Case Study: A Helical Minibinder Against the Acyltransferase YncA

The target is L-amino acid N-acyltransferase YncA from Actinomycetes. All structures and binding effects described here were computed; none was measured in the laboratory.

Target sequence: MTSVIARDATEADAELLLAWRNDPATRQASRSTDVIDPDSHLRWLRGVLAAPGRILLVLEEAGKPVGTVRFDDEGGREWEVSITLAPESRGRGLARPVLDAGERTLAARTDAVAVLAAVHEENAASAALFERAGYLEVAPPADGFRRLRKTLH
Starting binder sequence, the first incumbent: MRLAERLEDRLDSDELRRLLRALEAAMENPNKKEALRRVARRYPRNPLRLFRRLKEIAEEEGDDEMMEEVFRIENEVLDVYYGDSVQLNIEE

Predicted structure:
Amino acid sequence: MTSVIARDATEADAELLLAWRNDPATRQASRSTDVIDPDSHLRWLRGVLAAPGRILLVLEEAGKPVGTVRFDDEGGREWEVSITLAPESRGRGLARPVLDAGERTLAARTDAVAVLAAVHEENAASAALFERAGYLEVAPPADGFRRLRKTLH
Amino acid sequence: MRLAERLEDRLDSDELRRLLRALEAAMENPNKKEALRRVARRYPRNPLRLFRRLKEIAEEEGDDEMMEEVFRIENEVLDVYYGDSVQLNIEE
Repeated sequence: MTSVIARDATEADAELLLAWRNDPATRQASRSTDVIDPDSHLRWLRGVLAAPGRILLVLEEAGKPVGTVRFDDEGGREWEVSITLAPESRGRGLARPVLDAGERTLAARTDAVAVLAAVHEENAASAALFERAGYLEVAPPADGFRRLRKTLH
Repeated sequence: MRLAERLEDRLDSDELRRLLRALEAAMENPNKKEALRRVARRYPRNPLRLFRRLKEIAEEEGDDEMMEEVFRIENEVLDVYYGDSVQLNIEE
């Protein structure tokens, strides 16, 4: 049983999060050939942190960052989720605890009634994660993406 | 005038020109997020080379307005690619 604690991301996390995106194994899996520019990443991060309808969380295990969860307000009390694991945290069953902690945080801070996920149809691992977590497909796949939804209680 | 039209001869390939056109069209779409996702499906690699080149051109020309537009497009693109590029090696 893993204990994963959520905290808000800050600008101090910029290098850490960028390193996760630029990890060679991650780049190979995402078919990206280029390294993301630090200034571009920082501009993106600042924009997310400044936006009232966006929540970016860093998930920690025993004080060590293991992943992120981002929620974007889509209106109608529905928020869309994006999840990333640190490369060294993969293969340890942490994606579900990370997602669960993110969902609890959203429910505690907002009037959200549902969480949406858009999953690239080739990303079977992500689809399996969301399905196991109680997300249900709410539309036929379109434009290469599956659209999943989970009602919060 | 869109950047793709202004920079016809300054990009390295027809693929980059098509990508820039697609991105600019998506930025004008009322459903911008979904339009950018369609571009990301068609061009699954993160378009970092395009943005690097665009910034070089803007800097060479001292064109602050172009640089701001490039930043705006790039920020929206990263927002989509960061969300869609998650690789969950969770249960391996």

The first variant carried two mutations on the binder, Asp79 to Glu in helix 5 and Asp84 to Thr in the loop after it. Under this pair, binding to the target was predicted to be worse than for the incumbent, which stayed in place. Asp79 had bonded to target Trp44, formed salt bridges with Arg54 and Arg70, and made a backbone hydrogen bond to Arg70. Glu79 kept all but the last, and its charge now sat close to target Asp72. Thr84 lost the packing of Asp84 on Phe145 and only grazed Ser82. The longer acid may have brought like charges too near each other, though the pair was not separated.

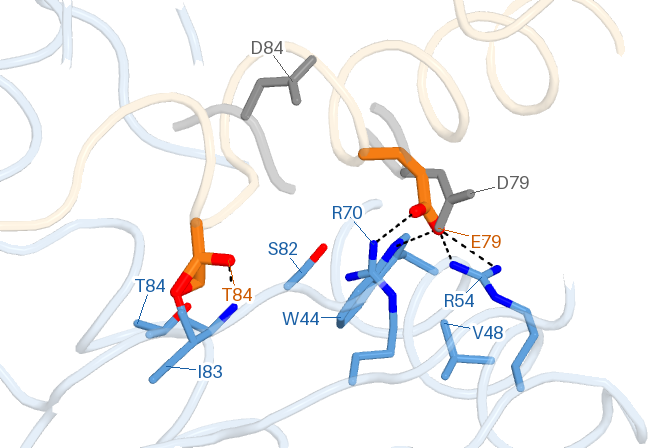
Asp79 to Glu and Asp84 to Thr, with the old side chains in gray, the new ones in orange and target residues including Trp44, Arg54, Arg70 and Ser82 in blue. Throughout, dashed lines are the polar contacts of just the one model drawn; a bond that most other predictions lack is treated as absent in the text.

The next variant changed three loop residues of the binder: Asp84 to Tyr, Val86 to Met and Glu92 to Met. Predicted binding was flat against the incumbent, and the mutations were not carried forward. Tyr84 packed on target His120 and Phe145 and hydrogen-bonded to Arg31 and His120, where Asp84 had only packed on Phe145. Met86, however, lost the packing of Val86 on Ile83 and Thr84. Residue 92 made only glancing contact before and after. A gain at 84 may have been offset by the loss at 86.

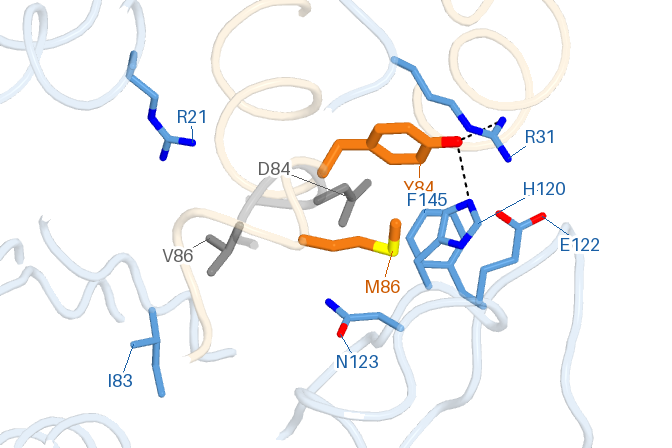
Asp84 to Tyr and Val86 to Met, beside target residues including Arg31, Ile83, His120 and Phe145.

Another variant combined Lys33 to Phe in helix 3, Asp79 to Tyr in helix 5 and Tyr82 to Trp in the following loop. For this target the set was predicted to be strongly unfavorable, and the incumbent remained. Lys33 had formed salt bridges with target Glu74 and Glu80, Asp79 had paired with Arg54 and Arg70, and Tyr82 had packed on Arg21, Ile36, His41 and Trp44. The model found no dependable placement for the variant, so its new contacts cannot be read. Two of the mutations removed charges that had faced opposite charges, a plausible but unisolated cause.

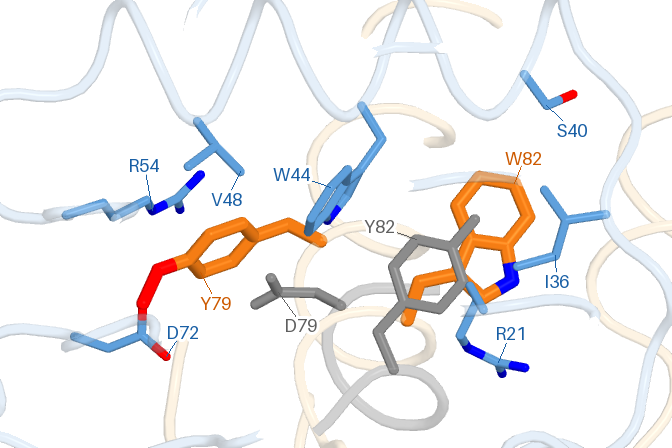
Asp79 to Tyr and Tyr82 to Trp, near target residues including Arg21, Ile36, Trp44 and Arg54.

A variant with Phe71 to Tyr in helix 5 and Leu88 to Arg in the C-terminal loop may render the binder, relative to the incumbent, equally potent at binding the target. Neither mutation was kept. Tyr71 packed on target Arg43 just as Phe71 had. Leu88 had made no steady contact, and Arg88 did little more than brush Asn123. With the ring retained at 71 and little at stake at 88, a level result is unsurprising.

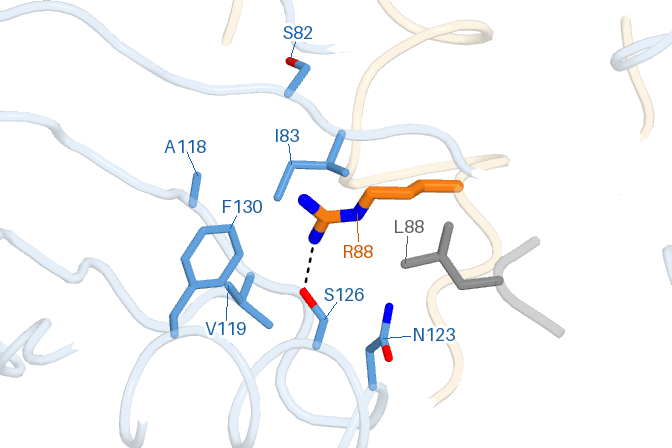
Leu88 to Arg, with the old binder laid onto the new pose, near target residues including Ile83, Val119, Asn123 and Phe130.

The following variant paired Phe71 to Ser with Asn89 to Asp in the C-terminal loop. Under these mutations, predicted binding to the target was essentially unaffected, and the incumbent stayed. Ser71 still packed on target Arg43 despite its small size. Asp89 kept the packing of Asn89 on Arg90 and added a salt bridge to it. The contacts do not show why that extra charge pairing brought no predicted benefit.

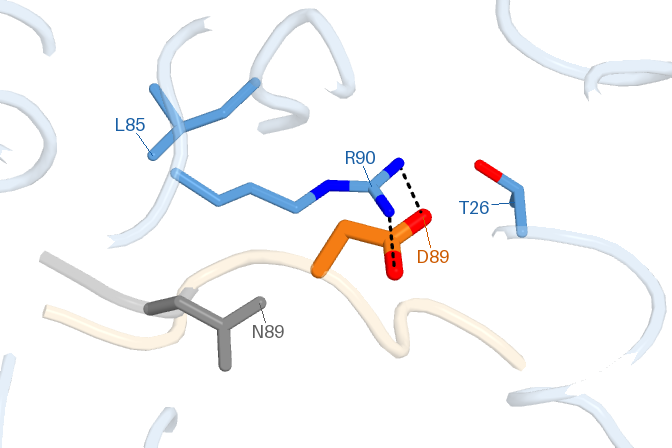
Asn89 to Asp, with the old binder laid onto the new pose, near target residues Thr26, Leu85 and Arg90.

Three helical positions changed in the next variant: Arg38 to Glu, Phe71 to Met and Glu74 to Ala. Binding was predicted to be far down against the incumbent, which was retained. Arg38 had packed on target Asp143 and formed a salt bridge with it; Glu74 had hydrogen-bonded to Ser40 and paired with Arg43. No reliable placement emerged for the variant. Glu38 would put a negative charge where the partner is also negative, and Ala74 cannot pair with Arg43. Either could have contributed, but the trial does not say which did.

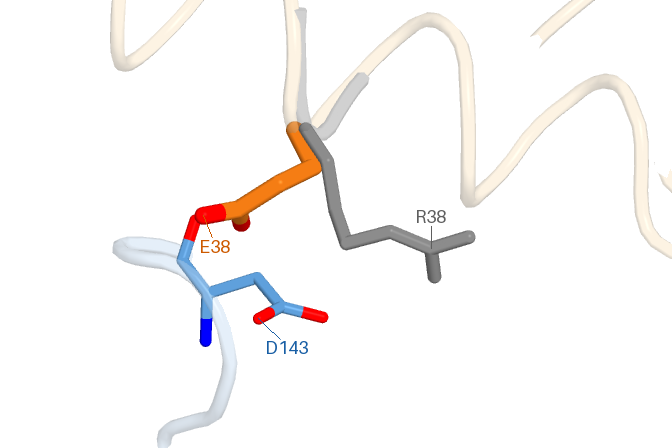
Arg38 to Glu, with the variant laid onto the earlier design's pose, near target Asp143.

A further variant joined Leu48 to Met in helix 4, Asp79 to Glu in helix 5 and Glu91 to Asp near the C-terminus. Against this target the combination was predicted to have no net effect, and it was not adopted. Met48 still packed on target Asp34 and Ile36, lost contact with Val35, and gained a backbone hydrogen bond to Asp34. Glu79 held its salt bridge to Arg54 but lost both links to Arg70 and again lay close to Asp72. Binder Arg52 gained a salt bridge with target Asp37. These new contacts near helix 4 may have balanced the losses at 79.

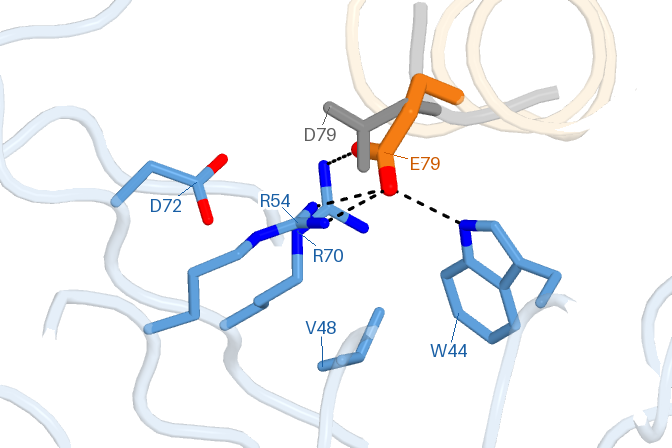
Asp79 to Glu, near target residues Trp44, Val48, Arg54, Arg70 and Asp72.

The next variant held Arg41 to Phe in helix 3 and Pro44 to Ala in the loop beyond it. This pair may render the binder more potent at binding the target than the incumbent was, and both mutations were carried forward. Arg41 had hydrogen-bonded to the backbone of target Asp143 and packed on Asp143 and Gly144. Phe41 gave up the hydrogen bond but packed on Arg31, Asp143, Gly144 and Phe145. Ala44 packed on Arg31, where Pro44 had made no steady contact. The broader packing, including ring against ring at Phe145, is a likely reason, though the two mutations were never tested apart.

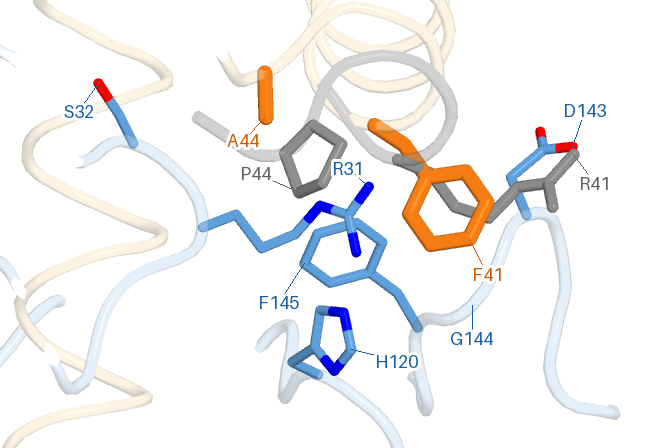
Arg41 to Phe and Pro44 to Ala, near target residues including Arg31, Asp143, Gly144 and Phe145.

On this new incumbent, a variant introduced Glu34 to Trp in helix 3, with Leu78 to Met and Asp79 to Ala in helix 5. Under the three mutations, binding to the target was predicted to be much worse, and none was kept. Trp34 exchanged a salt bridge with target Arg147 for packing on Ala118, Phe145 and Arg147. Met78 kept Trp44 but lost Ile36 and Ser40. Ala79 merely brushed Trp44, Arg54 and Arg70, having lost the salt bridge and hydrogen bonds of Asp79. Losing the acid beside those arginines probably mattered, but its share is unknown.

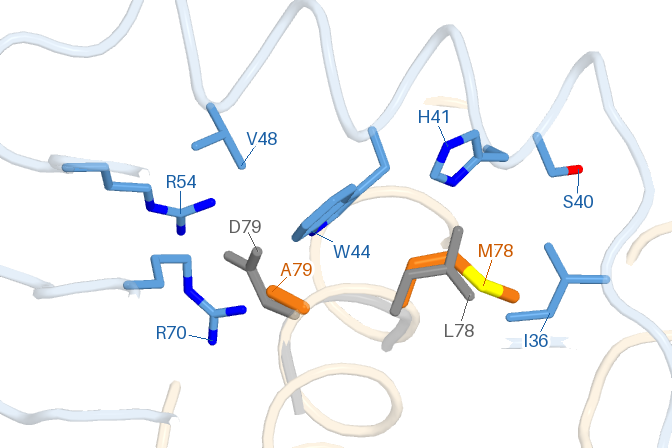
Leu78 to Met and Asp79 to Ala, near target residues including Ile36, Trp44, Arg54 and Arg70.

The next variant brought together Leu78 to Asn in helix 5, Asp84 to Glu in the adjoining loop and Glu92 to Asn at the C-terminus. Its predicted binding was down against the incumbent, which was unchanged. Asn78 still packed on target Trp44 but no longer on Ile36 or Ser40. Glu84 picked up packing on Ile83, and residue 92 stayed peripheral. A polar side chain is a poorer match than leucine for a surface containing isoleucine and tryptophan, which may explain part of the drop.

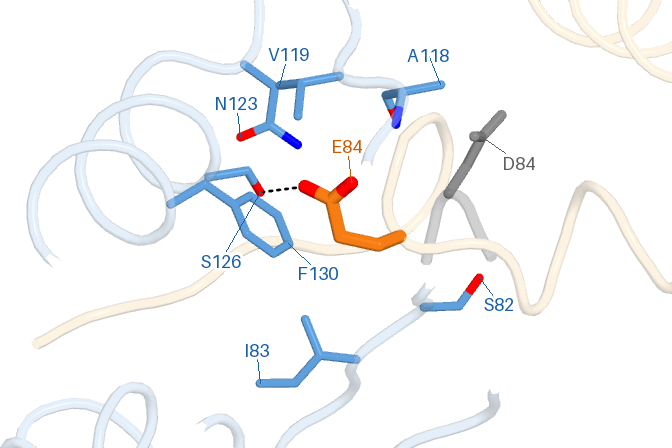
Asp84 to Glu, with the old binder laid onto the new pose, near target residues including Ser82, Ile83, Val119 and Asn123.

A variant with Glu74 to Asn in helix 5 and Tyr82 to Glu in the loop followed. For this target the pair was predicted to be unfavorable, and the incumbent stood. Asn74 kept the hydrogen bond to target Ser40 but lost the salt bridge to Arg43. Glu82 gained a salt bridge to Arg21, yet gave up packing on Ile36 and the hydrogen bond to His41. Neighboring Glu68 took up a salt bridge with Arg43, evidently without making good the loss. Removing a charge at 74 and an aromatic ring at 82 may both have cost binding.

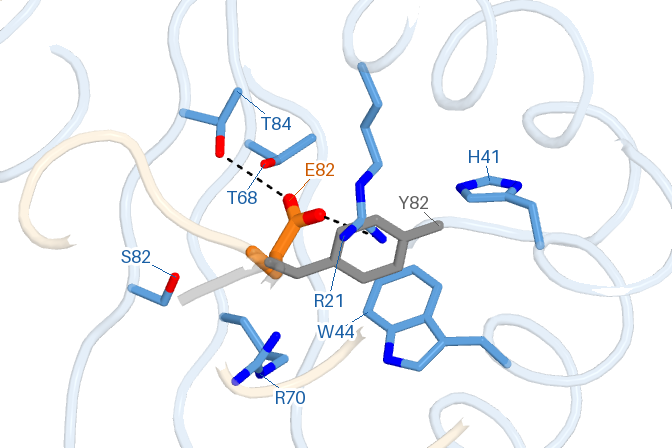
Tyr82 to Glu, near target residues including Arg21, His41, Trp44 and Ser82.

The next variant altered Leu48 to Ile and Arg49 to His in helix 4, and Glu74 to Pro in helix 5. It may render the binder far less potent at binding the target than the incumbent, which was kept. Ile48 packed on target Asp34 and Ile36 as Leu48 had, and residue 49 only grazed Asp34 in either form. Pro74 packed on Ser40 but lost the hydrogen bond and the salt bridge to Arg43. Proline also tends to disrupt a helix, so position 74 is the likeliest source of trouble, though not a proven one.

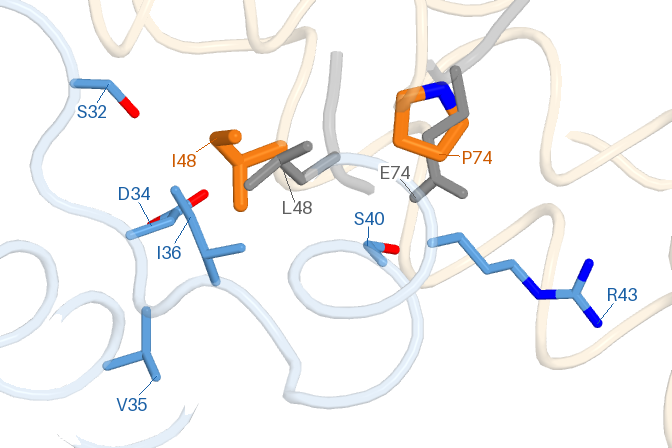
Leu48 to Ile and Glu74 to Pro, near target residues including Asp34, Ile36, Ser40 and Arg43.

Then came a variant with Arg6 to Lys in helix 1 and Arg38 to Val in helix 3. Predicted binding was unaffected, and the incumbent held. Residue 6 made no steady contact in either form. Val38 still packed on target Asp143 but lost the salt bridge, while binder Arg37 gained packing on Ala118 and Arg52 a salt bridge with Asp34. Those gains may have compensated for the lost charge pair.

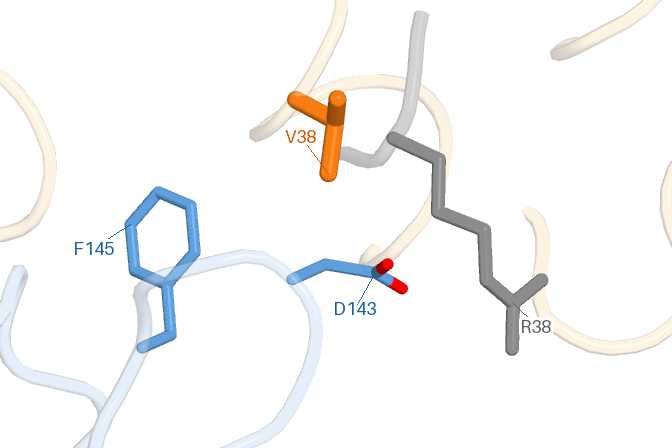
Arg38 to Val, near target residues Asp143 and Phe145.

Arg38 to Val returned in a variant that also had Leu88 to Arg and Glu91 to Val in the C-terminal loop. Binding was predicted to be up against the incumbent, and all three mutations were carried forward. Val38 again packed on target Asp143 without a salt bridge. Arg88 packed on His120 and shared a backbone hydrogen bond with Asn123, on which Leu88 had packed. Val91 made a backbone hydrogen bond to Arg90, and unchanged Asp84 gained contacts with Ile83. Firmer seating of the loop may account for the gain, but no single mutation can be credited.

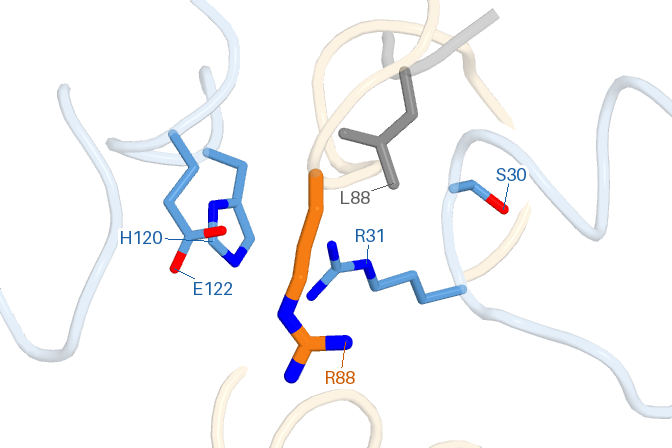
Leu88 to Arg, with the old binder laid onto the new pose, near target residues Ser30, Arg31, His120 and Glu122.

A variant with Arg45 to Leu in the loop before helix 4 and Arg52 to Lys within that helix was compared with this latest incumbent. For the target, the pair was predicted to have no effect, and it was not adopted. Arg45 had only skimmed target Thr33 and Asp34, and Arg52 had only touched Val35. Neither replacement made steady contact, so little was lost or gained at the edge of the interface.

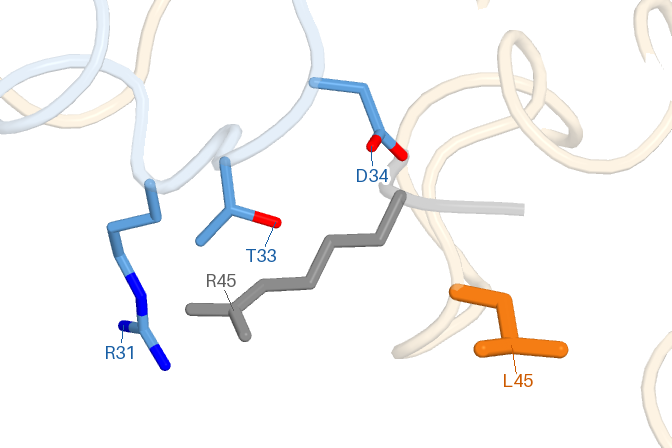
Arg45 to Leu, near target residues Arg31, Thr33 and Asp34.

The overall best design was therefore the incumbent carrying Arg38 to Val, Arg41 to Phe, Pro44 to Ala, Leu88 to Arg and Glu91 to Val. It was predicted to bind better than the starting design, through a confidently modelled interface.

Final binder sequence: MRLAERLEDRLDSDELRRLLRALEAAMENPNKKEALRVVAFRYARNPLRLFRRLKEIAEEEGDDEMMEEVFRIENEVLDVYYGDSVQRNIVE

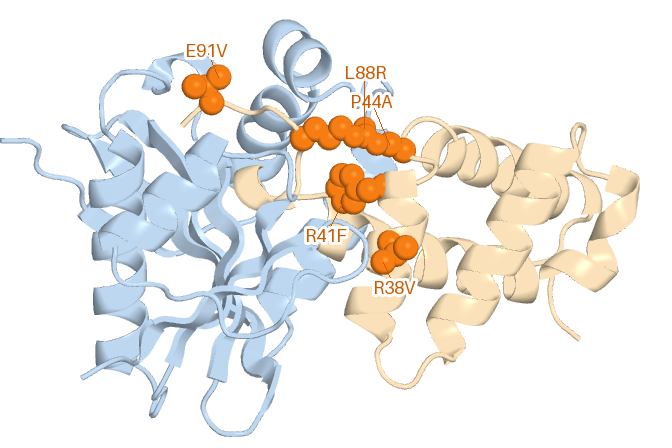
The whole final complex, with the target in pale blue, the binder in pale orange and the side chains that differ from the start as orange spheres.

What this target wants, as far as the predictions show, is charge matched to charge around a greasy, partly aromatic core. In helix 5, they favor an acid at 74, facing target Ser40 and Arg43: alanine, asparagine and proline there all appeared in weaker variants, though always with other mutations. Position 79 also favors an acid, facing Trp44 and Arg54. Aspartate is the safer choice, since glutamate was level in one combination and worse in another, while tyrosine and alanine appeared only in large losses. In helix 3, basic residues at 33 and 37 suit target Glu74 and Glu80, although 37 was never varied.

Between these charges, leucine at 78 and tyrosine at 82 cover Ile36 and Trp44, and their replacements appeared only in weaker combinations. Phenylalanine at 41, beside Phe145, came with a predicted gain, as did alanine at 44. Position 38 accepts valine, but glutamate facing Asp143 looks risky. Position 71 is forgiving, since tyrosine and serine both left the prediction level. In the C-terminal loop, aspartate at 84 fits the final design well, and arginine at 88 and valine at 91 belong to a favorable set whose separate effects remain unknown. The predictions advise most against removing the acids of helix 5, placing proline there, or putting polar groups where Ile36 and Trp44 need cover.